Researcher: The target is a bacterial 4-carboxymuconolactone decarboxylase: MMPDMMPGRRRLPPCCSKAKPHTSTASDLMSDYERGLAQFRDMVGAERIDALVERFRAVCPDFEKEVVSVVGGRIWTRGGIDLKTRSLCSICVLAALGRTNALALNFDMALNNGANLEEIFEALFQVAVYAGFPAMWDALVMLEEVLAERDAPR

The starting minibinder is: GIEALENGEKATMDDIAELAERADRLIAEIEAEPTDAALARAREMRRRLARIFKASQTNGQSELARFLIFMVDLYLTVKTYEASQRKKAAAS

Predicted starting complex, target first:
Amino acid sequence: MMPDMMPGRRRLPPCCSKAKPHTSTASDLMSDYERGLAQFRDMVGAERIDALVERFRAVCPDFEKEVVSVVGGRIWTRGGIDLKTRSLCSICVLAALGRTNALALNFDMALNNGANLEEIFEALFQVAVYAGFPAMWDALVMLEEVLAERDAPR
Amino acid sequence: GIEALENGEKATMDDIAELAERADRLIAEIEAEPTDAALARAREMRRRLARIFKASQTNGQSELARFLIFMVDLYLTVKTYEASQRKKAAAS
């Protein structure tokens, strides 16, 4: 048999996929926002995240939607590294850039995601190597506040 | 006394040594047995240290003294947090 070289075949597009729809699980059917909210609630606690969302929604609902959908729903839900590792990376970037408002929340998230204090101190030493010991000092000041808040009686 | 430091007086090295000794005694208590009362005393001392450190940033305190005050605060805070977490884990 000598088929005409490619009988019944179509060339496949280079990167085009006719990927099948996701299998129907609850997480597969959720919007990015719904996944983001659930992810943030798991990492931060429902009471605190709902209060934060309410405040952002009152000021700028589009900002709140984008942060929850993109940061929470698309990035923090990625499985390429575990949540602890992702948190330690986030701490390092925020500490090096001096983003103290975001750093406080991210210390809290790192502890909830299973990082211990030894691991957090080690990550901050890496920050000191490349961003200087003053960046580590500022991060330690914020860490003390976070630990004190977590330890406060309700 | 400690009240004077909280109100903005500069800490001497003797003052800082006393703060460290108080923190060490509280840590010894919560490491031996982290009762609610012992944890509450440690948390109160941590709040006082935080006020002293905050005052030290604007009262003309030397960099070395500010560093030492903060290290006492951080040390007590870490130990209190760890003791509290061990207590919660033991209760579950």
């Amino acid at each position: 048999m000598m088929p005409d070289m490619m009988p019944g075949r179509r060339r496949l597009p280079p990167c085009c996929s006719k990927a099948k729809p996701h299998t129907s699980t609850a997480s597969d059917l959720m919007s990015d926002y719904e996944r983001g909210l659930a992810q943030f609630r798991d990492m931060v606690g429902a009471e605190r995240i709902d209060a934060l969302v309410e405040r952002f929604r009152a000021v700028c609902p589009d900002f709140e939607k984008e942060v929850v959908s993109v940061v929470g729903g698309r990035i923090w839900t990625r499985g390429g590294i575990d949540l602890k590792t992702r948190s330690l990376c986030s701490i390092c970037v925020l500490a090096a850039l001096g983003r103290t408002n975001a750093l406080a929340l991210n210390f809290d998230m790192a502890l909830n995601n299973g990082a211990n204090l030894e691991e957090i101190f080690e990550a901050l030493f890496q920050v000191a190597v490349y961003a200087g010991f003053p960046a580590m000092w500022d991060a330690l000041v914020m860490l003390e506040e976070v630990l004190a808040e977590r330890d406060a009686p309700r | 006394g400690i009240e004077a430091l909280e109100n903005g007086e500069k800490a001497t090295m003797d003052d800082i040594a006393e703060l460290a000794e108080r923190a060490d005694r509280l840590i010894a208590e919560i490491e031996a047995e982290p009762t609610d009362a012992a944890l509450a005393r440690a948390r109160e001392m941590r709040r006082r240290l935080a006020r002293i450190f905050k005052a030290s940033q604007t009262n003309g305190q030397s960099e070395l003294a500010r560093f030492l005050i903060f290290m006492v605060d951080l040390y007590l805070t870490v130990k209190t947090y760890e003791a509290s977490q061990r207590k919660k884990a033991a209760a579950s």

Modeller: All structures and binding effects here are predictions rather than measurements, and they may be mistaken.

Researcher: Should I prioritize F70Y with D73E when choosing which binders to make?

Modeller: No, predicted binding falls. The binder's Phe70 lies against the target's Trp137, Leu140, Val141 and Glu144, while its Asp73 sits near that same negative glutamate. The mutant has no reliable pose. Tyrosine may bring a hydroxyl into a greasy patch, and glutamate preserves the charge repulsion, but their effects can't be separated.

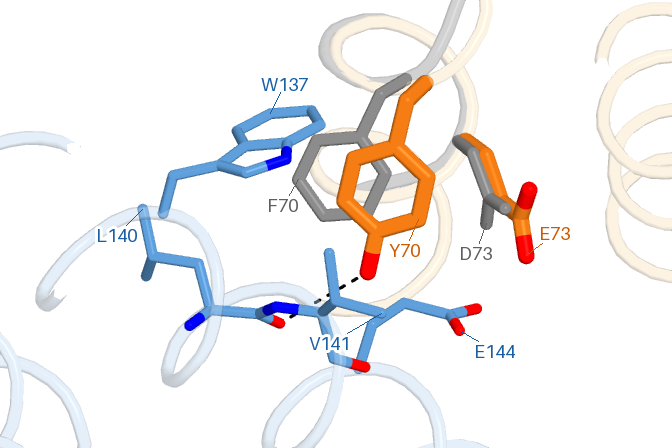
F70Y and D73E beside the target's Trp137, Leu140, Val141 and Glu144, with old side chains gray, new ones orange and target residues blue. Dashes in these pictures mark polar contacts in a single prediction; the description keeps to bonds found in a majority of the models.

Researcher: Would an I30V candidate lose grip on the target?

Modeller: No, its predicted grip stays about the same. Neither isoleucine nor the smaller valine makes steady target contact from this spot in the binder's second helix. The baseline stays.

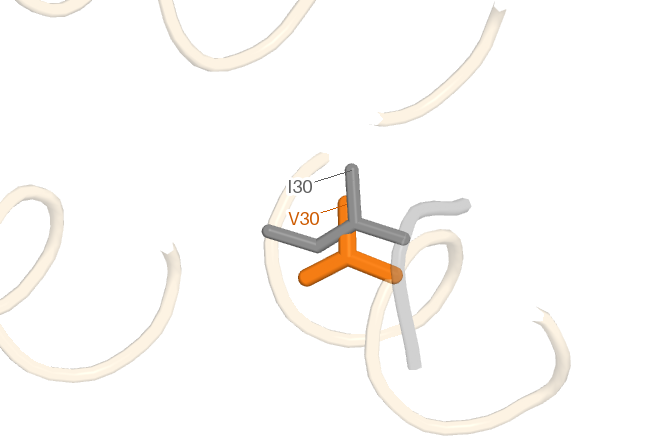
I30V, with no target residue near enough to draw.

Researcher: Is Y81R beneficial, detrimental or neutral?

Modeller: Strongly detrimental in the prediction. Tyr81, in the binder's fourth helix, rests on the target's Leu117 and Leu147 and hydrogen-bonds to its Arg150. With arginine, the placement becomes uncertain. It probably covers the leucines poorly and brings one positive charge toward another.

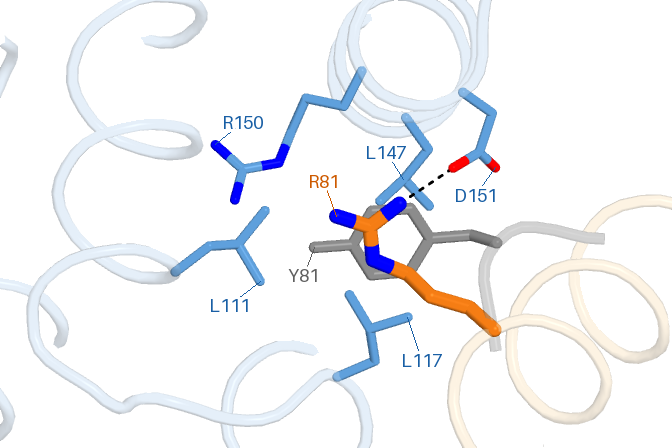
Y81R with the target's Leu111, Leu117, Leu147, Arg150 and Asp151.

Researcher: Would swapping the baseline for F70G improve our hit?

Modeller: No, it's predicted to be a lateral change, so the baseline stays. Glycine gives up the ring's broad contact and only grazes the target's Trp137, which the binder's Phe53 also leaves. However, the binder's Met71 now meets Trp137, and its Thr77 reaches the target's Ala148, which may compensate.

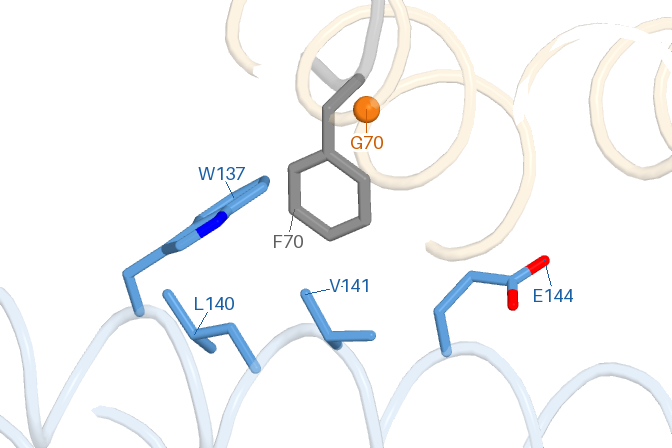
F70G with the target's Trp137, Leu140, Val141 and Glu144.

Researcher: Does R46A with F70L deserve priority?

Modeller: No, binding is expected to fall, and the pose becomes unreliable. Alanine removes the long side chain that touches the target's Ala148, while leucine replaces the ring on the patch around its Trp137. Either could matter. Since glycine is tolerated at 70 in this baseline, lost bulk there is an incomplete explanation.

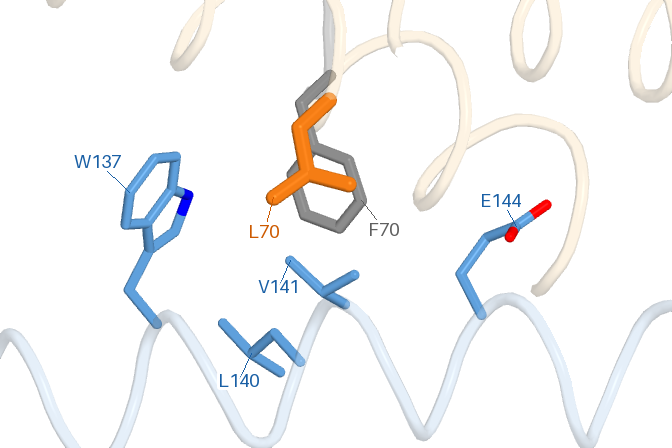
F70L with the target's Trp137, Leu140, Val141 and Glu144.

Researcher: Would A65H with M71R loosen the grip?

Modeller: No, the modelled grip tightens, and this candidate becomes the baseline. Both positions are in the binder's fourth helix, and neither makes steady target contact before or after. The contacts don't explain the gain, and neither mutation can be credited alone.

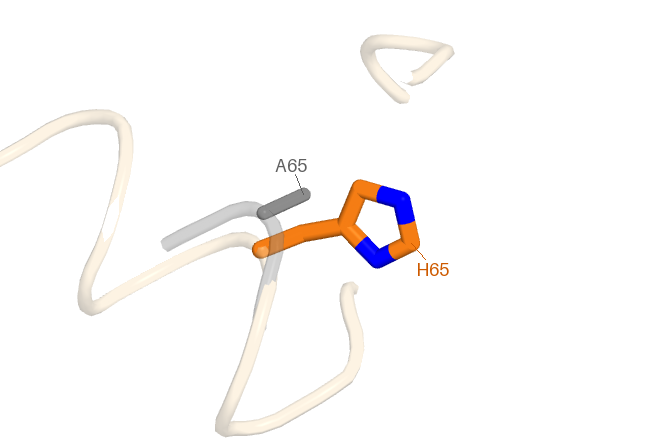
A65H, with no target residue close enough to show.

Researcher: What label fits F53Y with K88G?

Modeller: Detrimental, as predicted. Phe53, in the binder's third helix, lies against the target's Trp137 and Val141, whereas tyrosine only brushes them. The hydroxyl may suit that nonpolar surface poorly. Position 88 has no steady target contact either way, but glycine could weaken the helix, so the cause remains open.

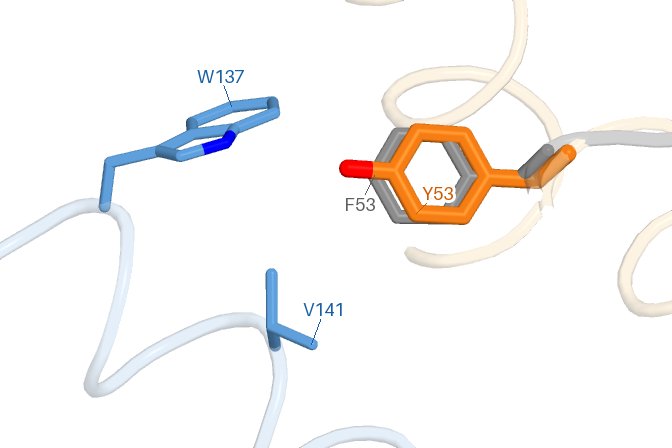
F53Y with the target's Trp137 and Val141.

Researcher: Would F70G improve our hit now that the baseline carries His65 and Arg71?

Modeller: No, it's a large predicted setback. The ring's contacts with the target's Trp137, Leu140, Val141 and Glu144 give way to an uncertain pose. In the earlier F70G candidate, the binder's Met71 stepped in against Trp137, and Arg71 may be unable to do so. A mutation tolerated in one background can be costly in another.

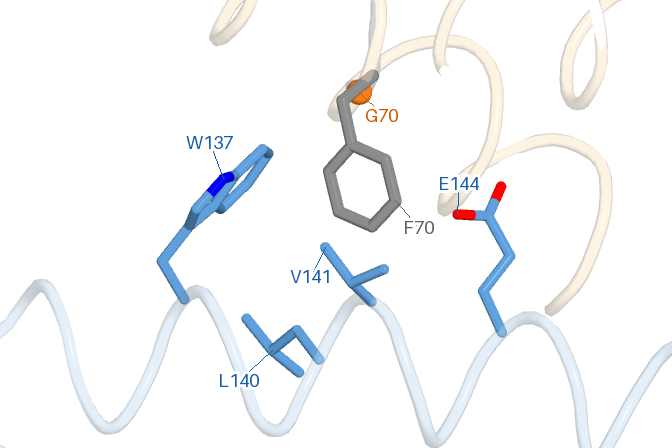
F70G beside the target's Trp137, Leu140, Val141 and Glu144.

Researcher: Should T80K be high on my list to make?

Modeller: No, predicted binding falls sharply. The binder's Thr80 just skims the target's Asp151. Lysine might seem a natural partner for that acid, but no dependable pose emerges. Perhaps it interferes with the binder's Arg43, which already pairs with Asp151, though the contacts don't settle this.

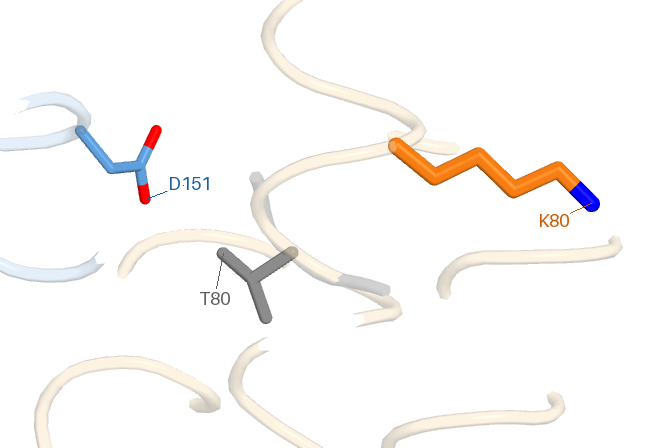
T80K laid onto the baseline's pose, with the target's Asp151.

Researcher: Would the binder lose its hold with E82P?

Modeller: Yes, its computed hold loosens greatly. The binder's Glu82 touches the target's Leu117, and with proline the binder can't be placed reliably. Proline lacks the backbone hydrogen that helices use for bonding, so it probably distorts the fourth helix, which carries most of the interface.

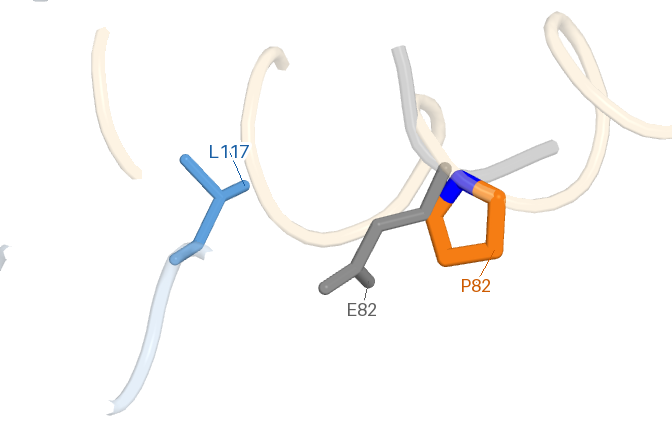
E82P overlaid on the baseline's pose, with the target's Leu117.

Researcher: How would you label F67L with T77N?

Modeller: Strongly detrimental, by prediction. The binder's Phe67 leans on the target's Trp137, while its Thr77 hydrogen-bonds to the target's Glu144 and touches Leu147. The mutant's pose is uncertain. Leucine gives up an aromatic face, and asparagine lacks threonine's methyl and has different bonding geometry. Either loss could be responsible.

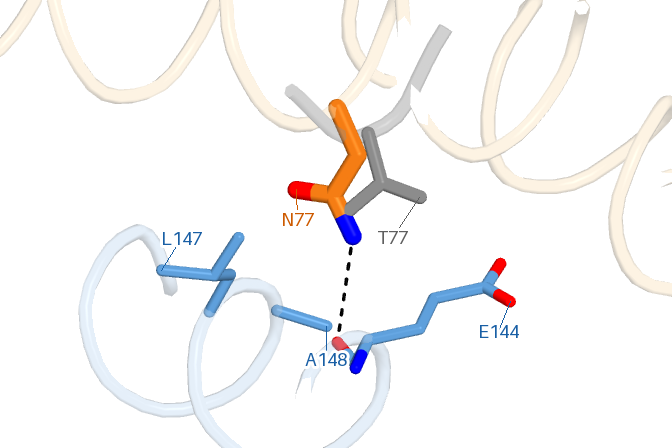
T77N with the target's Glu144, Leu147 and Ala148.

Researcher: Would replacing the baseline with R43H be an improvement?

Modeller: No, it's a predicted setback. From the binder's third helix, Arg43 forms a salt bridge with the target's Asp151, hydrogen-bonds to its backbone and touches neighbouring Pro153. Histidine, shorter and mostly uncharged, keeps only simple contact with Asp151. The binder's Tyr81 also reaches that aspartate now, but apparently can't offset the losses.

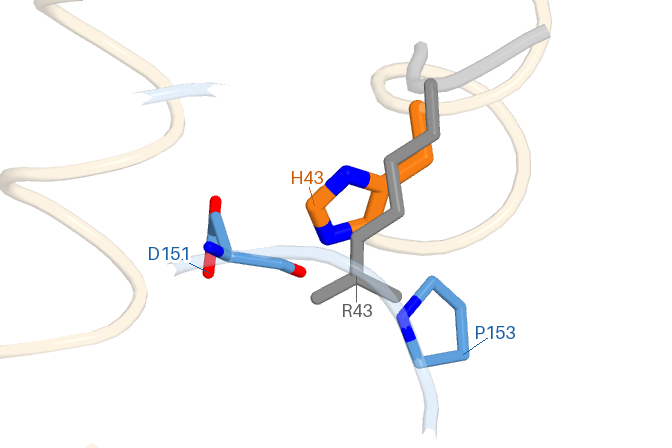
R43H with the target's Asp151 and Pro153.

Researcher: Should I prioritize Y81R with K88L?

Modeller: No, expected binding drops steeply, and the pose is unreliable. In this baseline, the binder's Tyr81 lies against the target's Leu147 and Arg150, hydrogen-bonding to the latter, while its Lys88 has no steady contact. Y81R alone is predicted to be very damaging in the starting design, making it the likelier cause.

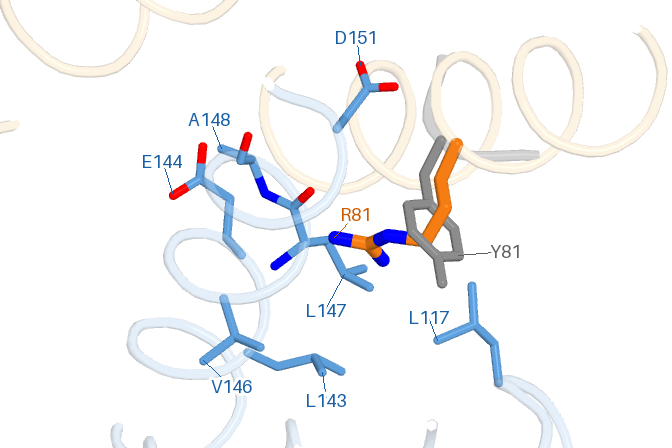
Y81R laid onto the baseline's pose, with the target's Leu117, Leu143, Glu144, Val146, Leu147, Ala148 and Asp151.

Researcher: Would T80L weaken the grip?

Modeller: No, the predicted grip tightens, and T80L joins the baseline. Where threonine hardly reaches the target's Asp151, leucine settles against it. Leucine also favors helices and, unlike lysine, adds no charge. This position seems to reward a better fit more than an opposite charge.

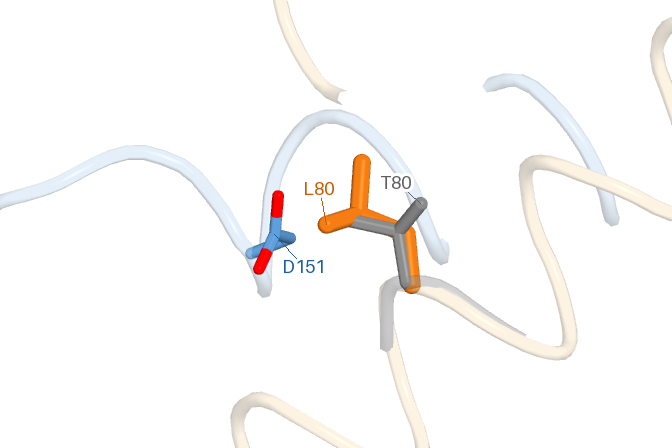
T80L with the target's Asp151.

Researcher: Which label does D73L get?

Modeller: Strongly beneficial in the prediction, so it is carried forward. The binder's Asp73 holds a negative charge near the target's Glu144. Leucine keeps the contact without that repulsion, and the binder's Thr77 gains contact with the target's Ala148. Charge relief is the likely explanation, perhaps helped by a steadier helix. The earlier candidate containing D73E retains the charge, which fits, though it also changes Phe70.

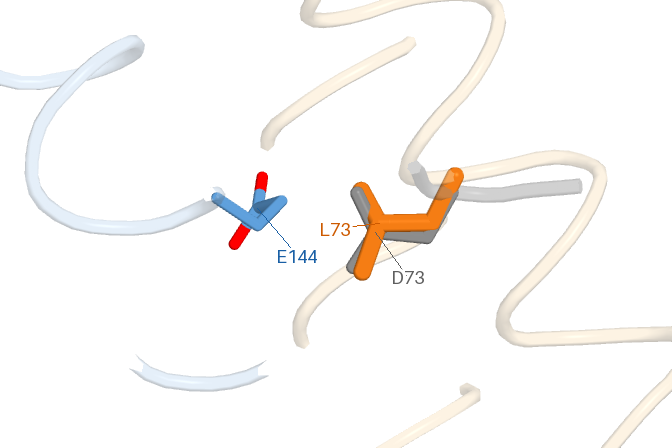
D73L with the target's Glu144.

Researcher: Which design is best overall?

Modeller: The one carrying A65H, M71R, D73L and T80L. It has a confidently modelled interface and is predicted to bind far better than the start: GIEALENGEKATMDDIAELAERADRLIAEIEAEPTDAALARAREMRRRLARIFKASQTNGQSELHRFLIFRVLLYLTVKLYEASQRKKAAAS

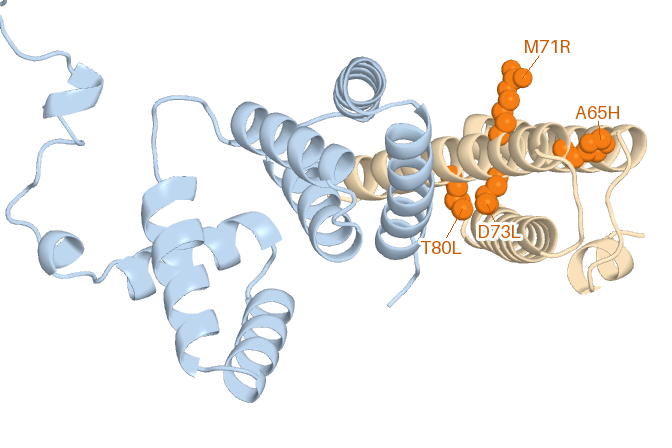
The whole final complex, with the target pale blue, the binder pale orange and side chains that differ from the start as orange spheres.

Researcher: What does this target want from a binder?

Modeller: The predictions favor an intact fourth helix lying along the target's stretch from Trp137 to Asp151, supported by the third helix. The binder's Phe53, Phe67 and Phe70 cover the nonpolar patch around Trp137, although 53 and 67 are changed only in paired mutations, and the need for Phe70 depends on the background.

Beside the target's acids, the predictions favor uncharged leucines at binder positions 73 and 80, together with well-placed polar partners. Arg43 forms a salt bridge with the target's Asp151, and Tyr81 offers a ring to its Leu147 and a hydrogen bond to its Arg150. In the final model, the binder's Arg46 and Thr77 also engage the target's Glu144, and Ser84 bonds to its Asp151, though their individual worth is untested. His65 and Arg71 are favored as a pair, for unclear reasons.

In the binder, the predictions argue against a negative charge at 73, lysine at 80, arginine at 81, proline at 82, histidine at 43, and glycine at 70 once His65 and Arg71 are present.